The binder covers a surface of loops, helices and a little strand, where aromatic and aliphatic side chains lie among charged ones. That surface belongs to the target, a polymerase/histidinol phosphatase N-terminal domain-containing protein from Halobacteroidaceae.

Target sequence: MDKVDLHTHTCYSADGEIRPREIVSMAKKKGLKAIAITDHDTVDGLEEALQTGEEEEIEVIPGIEFDTKYKEENLHILGYYLDWHDNRLIEITKNIRDKQYQQAKERVKLLQEMDFAINWEDVEEEANIIPVGGIIAKVLLNNGLNDKDPRLEPYYNGQRSDQPYFNFYLDYFLPGKPASVPANMPDSRDIIALIKELNGIAVLAHPGSAINLDDNEEILYELIDSGLDGMEAYSTYHSIKENEEFAKWAANHQMLITAGSDFHGHLKPDIELGGIEKNNYSIVEEMKSKFLA

Starting binder, an 85-residue minibinder with four helices: KKSDNELYSDLMKWFKRKFGNNAEKALKYLKRIFGEDSPLVKKLQRVADDFDDDDDDFLDEEERKKRKKHVMQRLMKILDDELGL

Co-folded model of the target and the binder:
């Protein structure tokens, strides 16, 4: 009964599909004591989730997962209990979305400069939230305007036709490819500092995705210097050894240790809501007593 | 709209059809595409190596199957995060 899940995604994440109300109801049905809603680069699901938590008598923790970069690493930074109505958060999440949108527009422009027939309006209409490269490829290959272009024949009927959208992405959008546009993600340290300015708790998500303690441990010290409060040592993506190593490291540095599933629903069917070890409600008690007071 | 979710789902089904839970086979394919020296492939190789330690000697068959699925899940997470799929 005293279990939590501090890392979940709703339909407000591009890779999520479940309404915030539904995820909160699922958490209640599974007997979780608390759940955090941590959608990618948005807080738009929080009001619905918090309201559902009150109605169904389960604690809902307001959160967000920022997509950031520091040095050569893509780092996901979780924020909990932040002042999510603050204009500074509204501005940064809008800026992040605008930059992703501009990356997509520039990719389409580069394809047009290569004499591909594609218009932005069709790409924008096809996308759910932001037109990722796969959506751009899907529109290009299905709009009927490039049927005779020999550069696309491999994707229609050739060696690349087994997964044409993914293969087009690899051939045109990766770094160094003809229509590559670098992602313009915010700096991890700036996001950590913002979370702290908004009275939130800053936590490094699934550190094993970017950090190897034998190689780039110094990144952790630099993030701590910027205000990082904790790390998600217990993640569905970590091996048991990684969970233990990161938990020991965090404990030795008096950091908050969290646990989260990264639940997305049926898009990641092997990940269950609350399906992570060490996900005790005592984590939430520590958040409230040591980091919010 | 379900188009973004449909693309991700189709890609995951394709990987499962092509590689099953065989991370070594998937990694060999990714090495051909990205090159063995790419930062992405080096990261994926390290993850695969971390799951292949001596602890395998203490697992029964069902636990070995779960580990293979977990390793594959982890590789797909890293690939997704790095490529923005």
């Amino acid at each position: 009964m005293d279990k939590v899940d501090l890392h979940t995604h709703t339909c407000y994440s591009a890779d999520g599909e479940i309404r915030p109300r539904e995820i909160v109801s699922m958490a209640k049905k599974k007997g979780l004591k608390a759940i955090a809603i941590t959608d990618h680069d948005t807080v738009d699901g929080l009001e619905e989730a918090l309201q559902t938590g009150e109605e169904e008598e389960i604690e809902v923790i307001p959160g967000i997962e920022f997509d950031t970069k520091y040095k050569e690493e893509n780092l996901h930074i979780l924020g909990y209990y932040l002042d999510w109505h603050d204009n500074r958060l509204i501005e940064i999440t809008k800026n992040i979305r605008d930059k992703q949108y501009q990356q997509a527009k520039e990719r389409v422009k580069l394809l047009q400069e290569m004499d591909f027939a594609i218009n932005w309006e069709d790409v924008e209409e096809e996308a759910n939230i932001i037109p990722v490269g796969g959506i751009i490829a899907k529109v290009l290959l299905n709009n009927g305007l490039n049927d005779k272009d020999p550069r696309l024949e491999p994707y229609y009927n050739g060696q690349r036709s087994d997964q044409p959208y993914f293969n087009f992405y690899l051939d045109y959008f990766l770094p160094g490819k003809p229509a590559s546009v670098p992602a313009n993600m915010p700096d991890s340290r700036d996001i950590i500092a913002l979370i702290k300015e908004l009275n939130g708790i800053a936590v490094l998500a699934h550190p094993g995705s970017a950090i190897n303690l034998d190689d780039n441990e110094e990144i952790l010290y630099e993030l701590i210097d910027s205000g990082l409060d904790g790390m998600e040592a217990y993640s569905t993506y970590h091996s048991i050894k990684e969970n233990e190593e990161f938990a020991k490291w965090a404990a030795n540095h008096q950091m908050l240790i969290t646990a989260g599933s990264d639940f997305h629903g049926h898009l990641k069917p092997d990940i269950e809501l609350g399906g992570i070890e060490k996900n005790n409600y005592s984590i939430v008690e520590e958040m409230k007593s040591k980091f919010l007071a | 709209k379900k188009s973004d979710n449909e693309l991700y789902s189709d890609l995951m089904k394709w990987f499962k059809r092509k590689f099953g839970n065989n991370a070594e086979k998937a990694l060999k394919y990714l090495k051909r595409i990205f090159g063995e020296d790419s930062p992405l492939v080096k990261k994926l190789q390290r993850v695969a190596d971390d799951f292949d330690d001596d602890d395998d000697d203490f697992l029964d068959e069902e636990e070995r199957k779960k580990r293979k699925k977990h390793v594959m899940q982890r590789l797909m997470k890293i690939l997704d995060d790095e490529l923005g799929l």

Every verdict on binding comes from evaluating the interface in a predicted structure, so neither structures nor outcomes are measured. Each mutant is made from and compared with the baseline, the best design so far, which changes only when a mutant improves on it.

Problem: What happens with F to L at position 15, in binder helix 1, and L to I at position 83, in helix 4?

Solution: The pair is computed to be strongly unfavorable. Originally, F15 rests against target F166, and the backbone of L83 hydrogen-bonds to target Y169. The mutant cannot be placed reliably, so its contacts are unknown.

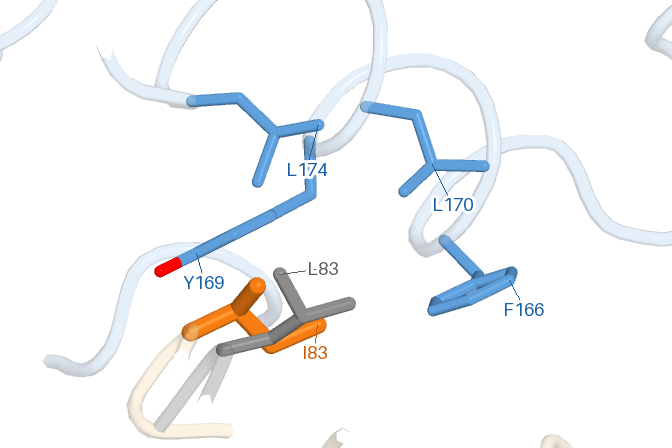
L to I at position 83 near target F166, Y169 and L170, with the old side chain gray, the new one orange and target residues blue. Only one of the repeated predictions is pictured each time, with dashes for its possible hydrogen bonds; some don't hold up in repeat predictions, and the text doesn't count them.

Problem: How does the binder fare with Y to I at position 8, in helix 1, and D to K at position 50, in helix 3?

Solution: This mutant is computed to be unfavorable. I8 keeps the tyrosine's contact with target L267 and adds target D15, while K50 turns a like-charge encounter with target E242 into a salt bridge. These apparent gains leave the result unexplained.

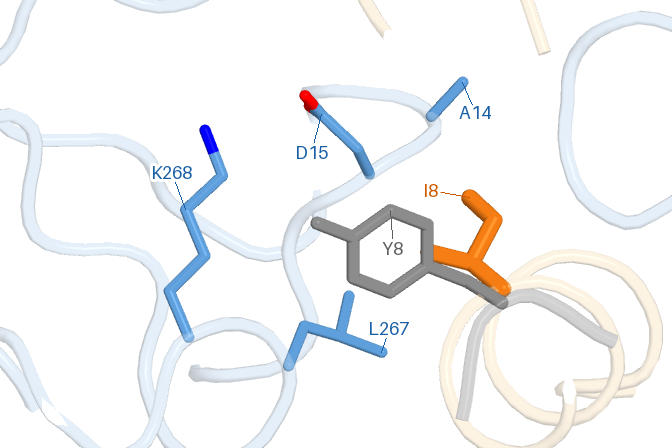
Y to I at position 8 near target D15 and L267.

Problem: What follows from N to G at position 5, in the opening loop, and W to F at position 14, in helix 1?

Solution: The computed effect is neutral. Glycine gives up asparagine's hydrogen bond to target G16, and F14 keeps target Q163 but loses D162 and F166. New bonds from binder K1, S3 and D4 to the target backbone may compensate.

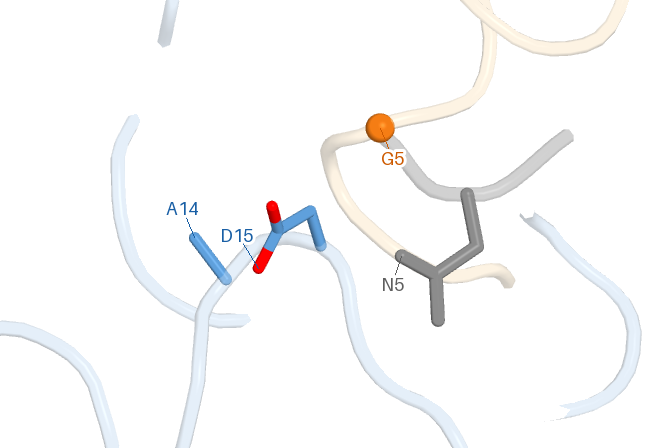
N to G at position 5 near target A14 and D15.

Problem: What about L to F at position 11, in helix 1, with E to S at position 82, in helix 4?

Solution: Together they are computed to make little difference. F11 retains target F166 but loses Q163, and binder F15 no longer meets that phenylalanine. Position 82 only grazes target N74 with either side chain.

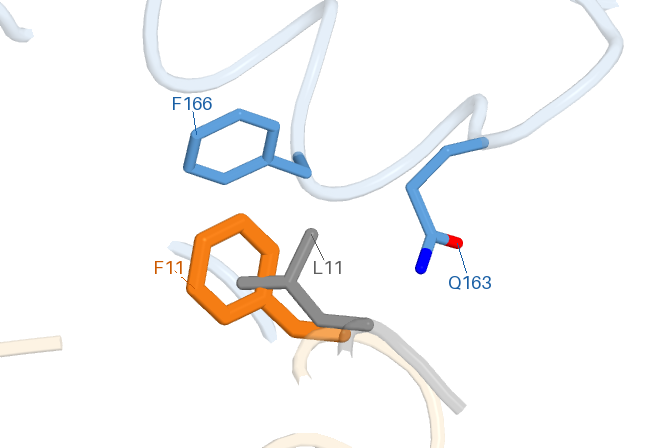
L to F at position 11 near target Q163 and F166.

Problem: What comes of N to A at position 5, K to P at position 77 and L to V at position 83?

Solution: The combination is computed to be highly unfavorable, and no dependable binding arrangement emerges. In the baseline, K77 of helix 4 lies against target H206 and Y237 and forms a salt bridge with target D262. Proline cannot supply that charge and may disrupt the helix, though the other mutations could also contribute.

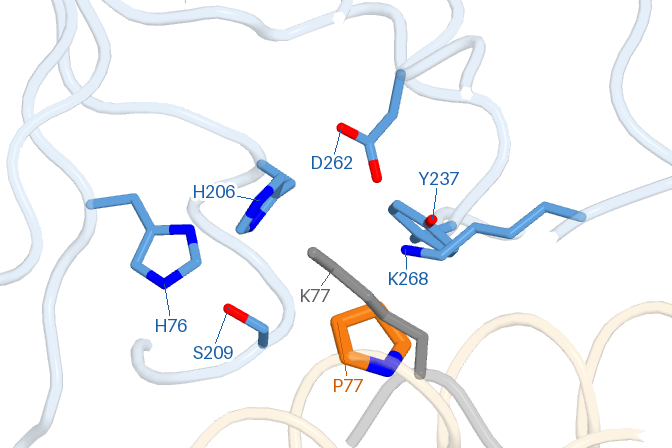
K to P at position 77 near target H206, Y237 and D262.

Problem: How does helix 4 respond to R to H at position 74 and L to Y at position 83?

Solution: These mutations are computed to be strongly unfavorable. H74 still contacts target Y237, but loses arginine's bond to target G208 and trades the salt bridge with target E242 for a hydrogen bond. Y83 adds target L174 and P175. Binder H70 loses its bonds to target T236 and H238, suggesting that the helix sits differently.

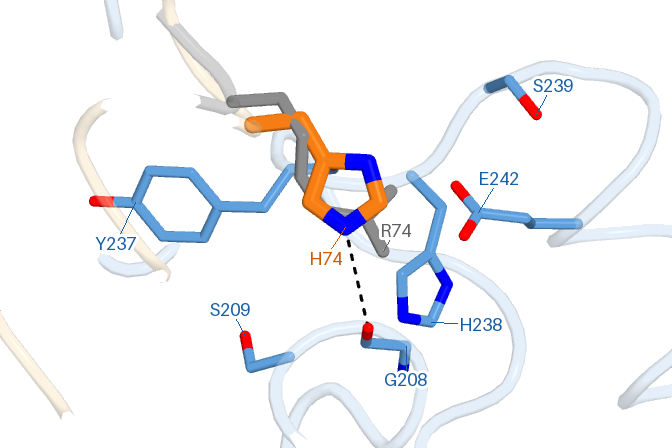
R to H at position 74 near target G208, Y237 and E242.

Problem: What is the effect of K to R at position 43, in helix 3, with K to V at position 77?

Solution: The computed effect is unfavorable. R43 preserves the salt bridge with target E73 and also reaches target S209. V77 still touches target Y237 but loses H206 and D262, plausibly because it is short and uncharged.

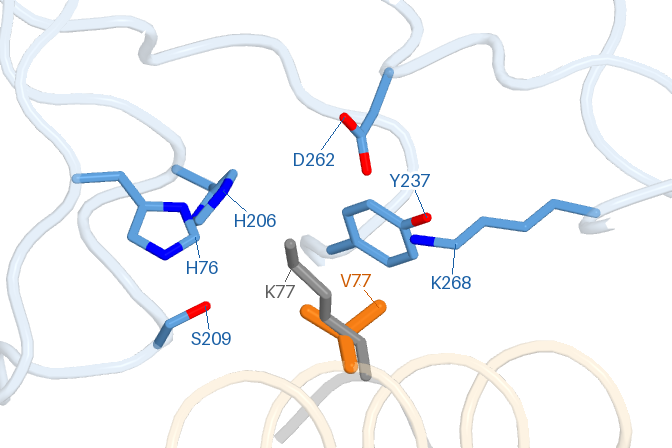
K to V at position 77 near target H206, Y237 and D262.

Problem: Where do H to D at position 70 and Q to W at position 73, both in helix 4, lead?

Solution: They produce a mutant computed to be unfavorable. Histidine bonds to the backbone of target T236 and H238, whereas aspartate finds no lasting partner. W73 keeps target I271 but exchanges Y237 for K268. Either mutation could loosen the hold on this target loop.

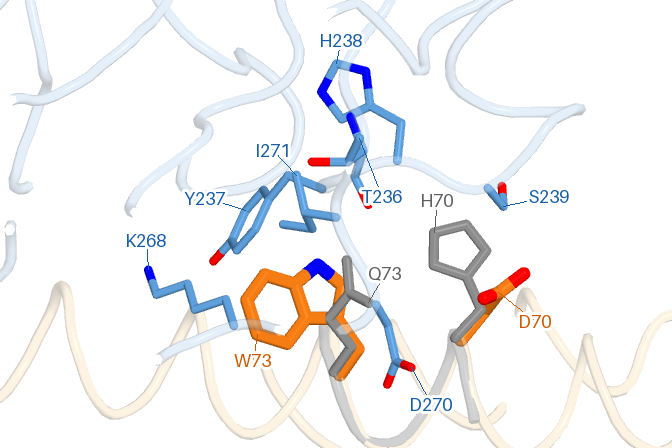
H to D at position 70 and Q to W at position 73 near target T236, Y237, H238 and I271.

Problem: What happens with Q to L at position 73 and L to F at position 85, the binder's C-terminus?

Solution: This pair is computed to be favorable and becomes the baseline. L73 meets target Y237 and I271 as glutamine does, now with a nonpolar side chain. F85 retains target F166 and Y169, adds Y165 and G134, and forms a backbone hydrogen bond with G134. The larger ring probably fills this aromatic patch better, though neither mutation is isolated.

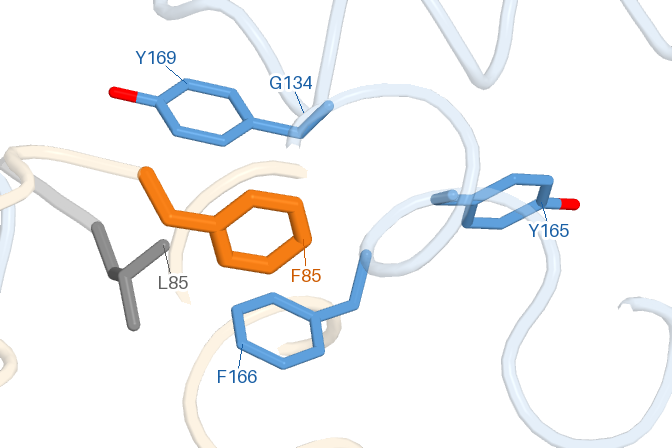
L to F at position 85 near target G134, Y165, F166 and Y169.

Problem: How do L to F at position 7, in helix 1, and L to R at position 73 compare?

Solution: Their computed effect is unfavorable. F7 keeps target G134 and Y165 but loses I135. R73 gains a backbone partner in target T236 but loses I271. Binder F85 also loses its bond to target G134, perhaps because the two phenylalanines crowd one patch.

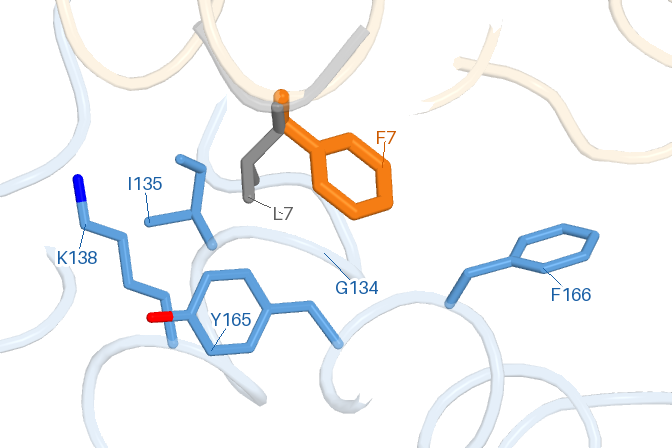
L to F at position 7 near target G134, I135 and Y165.

Problem: What results from W to Q at position 14 and R to F at position 74?

Solution: The mutant is computed to be very unfavorable, with no trustworthy placement on the target. It removes the tryptophan lying against target D162 and Q163, and the arginine bonded to target G208, Y237 and E242. Which change matters more is unresolved.

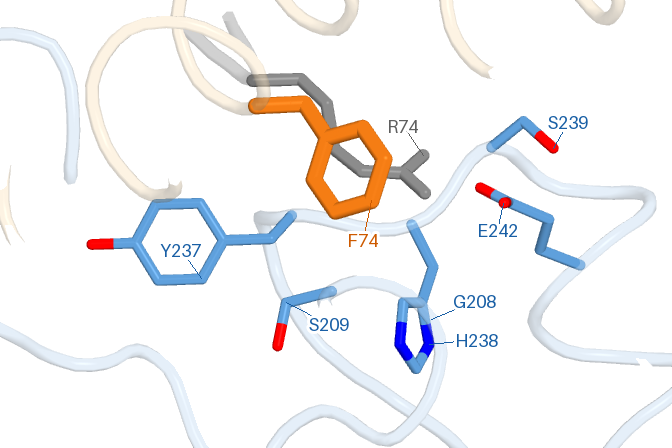
R to F at position 74 near target G208, Y237 and E242.

Problem: What about L to M at position 11, I to M at position 33, in helix 2, and L to K at position 83?

Solution: The trio is computed to be strongly unfavorable. M11 loses target Q163, while M33 keeps target L170 and adds D171 and K177. K83 leaves target F166 and Y169 for a salt bridge with target D67, suggesting that the charge draws the end of helix 4 away from the aromatic patch.

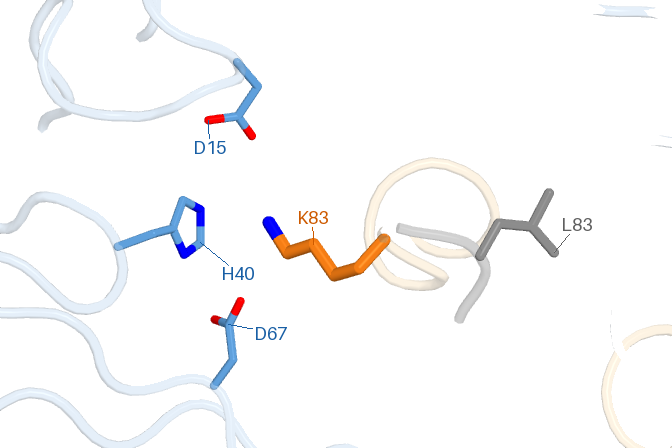
L to K at position 83 near target D15, H40 and D67.

Problem: How does L to F at position 11 fare alongside K to L at position 43?

Solution: This combination is computed to be highly unfavorable, and its position on the target is uncertain. Leucine cannot reproduce the salt bridge from K43 to target E73. F11 appears earlier in a neutral mutant, which casts suspicion on position 43, but the baseline has since changed.

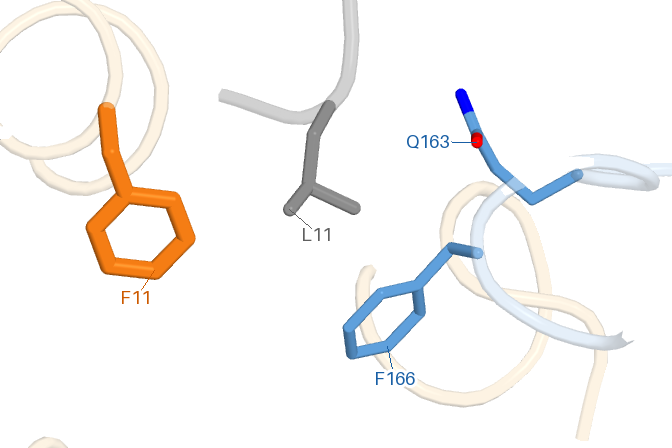
L to F at position 11 near target Q163 and F166.

Problem: What follows from L to Y at position 73 and L to Y at position 83?

Solution: The two tyrosines are computed to be strongly unfavorable. Y73 keeps target Y237 and I271 and adds hydrogen bonding to D270. Y83, however, loses target F166 and only brushes Y169, and binder K77 loses its salt bridge with target D262. The losses apparently outweigh the gain.

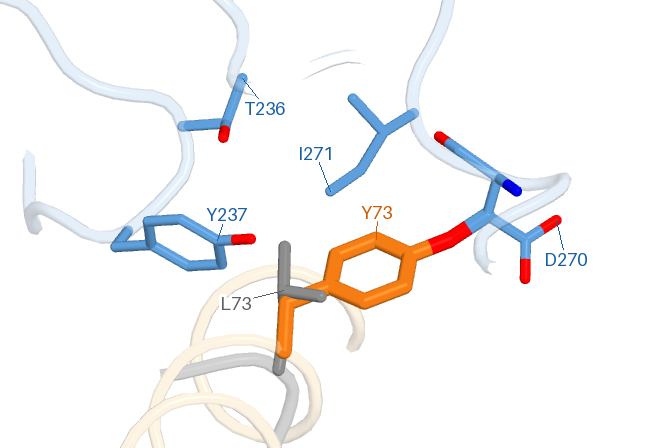
L to Y at position 73 near target Y237, D270 and I271.

Problem: What is the effect of F to M at position 15 and F to D at position 85?

Solution: The computed result is very unfavorable. M15 loses target F166 and finds no consistent replacement. D85 forms a salt bridge with target R107 and hydrogen bonds to target G133 and Y169, but gives up the ring's packing among the aromatics. Polar bonds seem a poor substitute here.

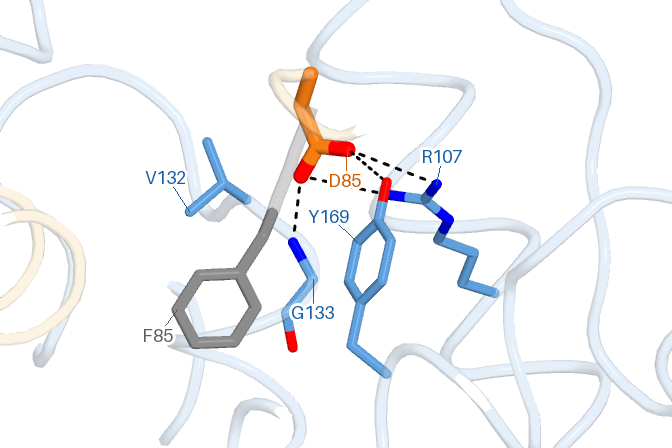
F to D at position 85 near target R107, G133 and Y169.

Problem: How does N to G at position 5 fare alongside R to M at position 74?

Solution: The mutant is computed to be favorable, and both mutations enter the baseline. M74 replaces arginine's polar bonds with packing against target G208, S209 and Y237. A flexible chain may fit here better than the histidine or phenylalanine rings. G5 again makes little contact, while binder K1 and S3 gain bonds to the target backbone, so the credit cannot be divided.

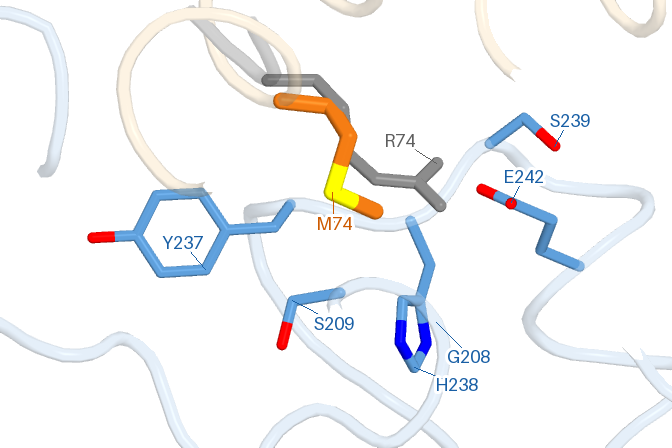
R to M at position 74 near target G208, S209 and Y237.

Problem: What comes of I to Q at position 33 and F to M at position 34, in helix 2, with D to I at position 81, in helix 4?

Solution: The set is computed to be favorable and is carried forward. Q33 leaves target L170 to hydrogen-bond with R160, while M34 keeps covering target L170 and L174. I81 exchanges a backbone bond to target N74 for packing against N74 and H76. Binder Y29 also gains target D162. Any of these changes may contribute.

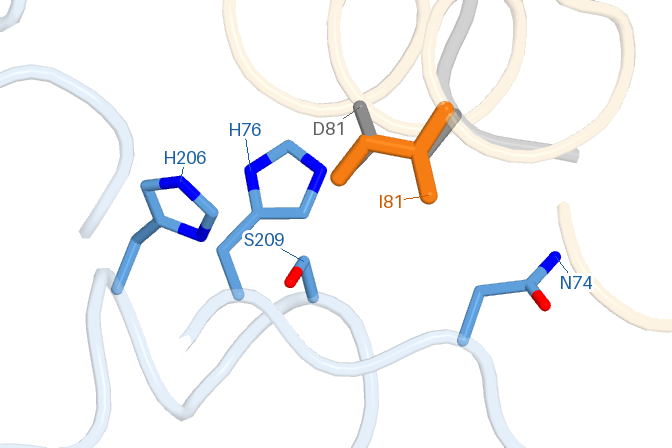
D to I at position 81 near target N74 and H76.

That mutant is the best overall, with a confidently modelled interface and a computed outcome far more favorable than the start. It carries G5, Q33, M34, L73, M74, I81 and F85.

Final sequence: KKSDGELYSDLMKWFKRKFGNNAEKALKYLKRQMGEDSPLVKKLQRVADDFDDDDDDFLDEEERKKRKKHVMLMLMKILDIELGF

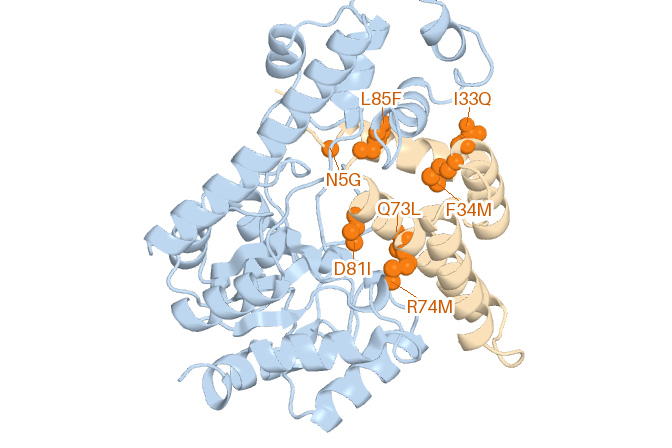
The final complex, with the target pale blue, the binder pale orange and side chains that differ from the start as orange spheres.

What does this target want? The predictions favor nonpolar cover over target Y165, F166, Y169, L170 and L174, supplied by binder L7, L11, M34, L83 and an aromatic F85. Around target Y237, they favor uncharged, nonaromatic chains such as binder L73 and M74, with I81 against target H76.

Polar groups are favored at particular sites: binder K77 at target D262, K43 at target E73, H70 at the backbone of target T236, and Q33 at target R160. Glycine at binder position 5 accompanies an opening loop well bonded to the target backbone.

Because the mutations come in groups, the cautions are inferences. The predictions argue against replacing binder L83 or F15, removing the positive charge at 43 or 77, placing rings at 73 or 74, and trading the aromatic patch for a new salt bridge.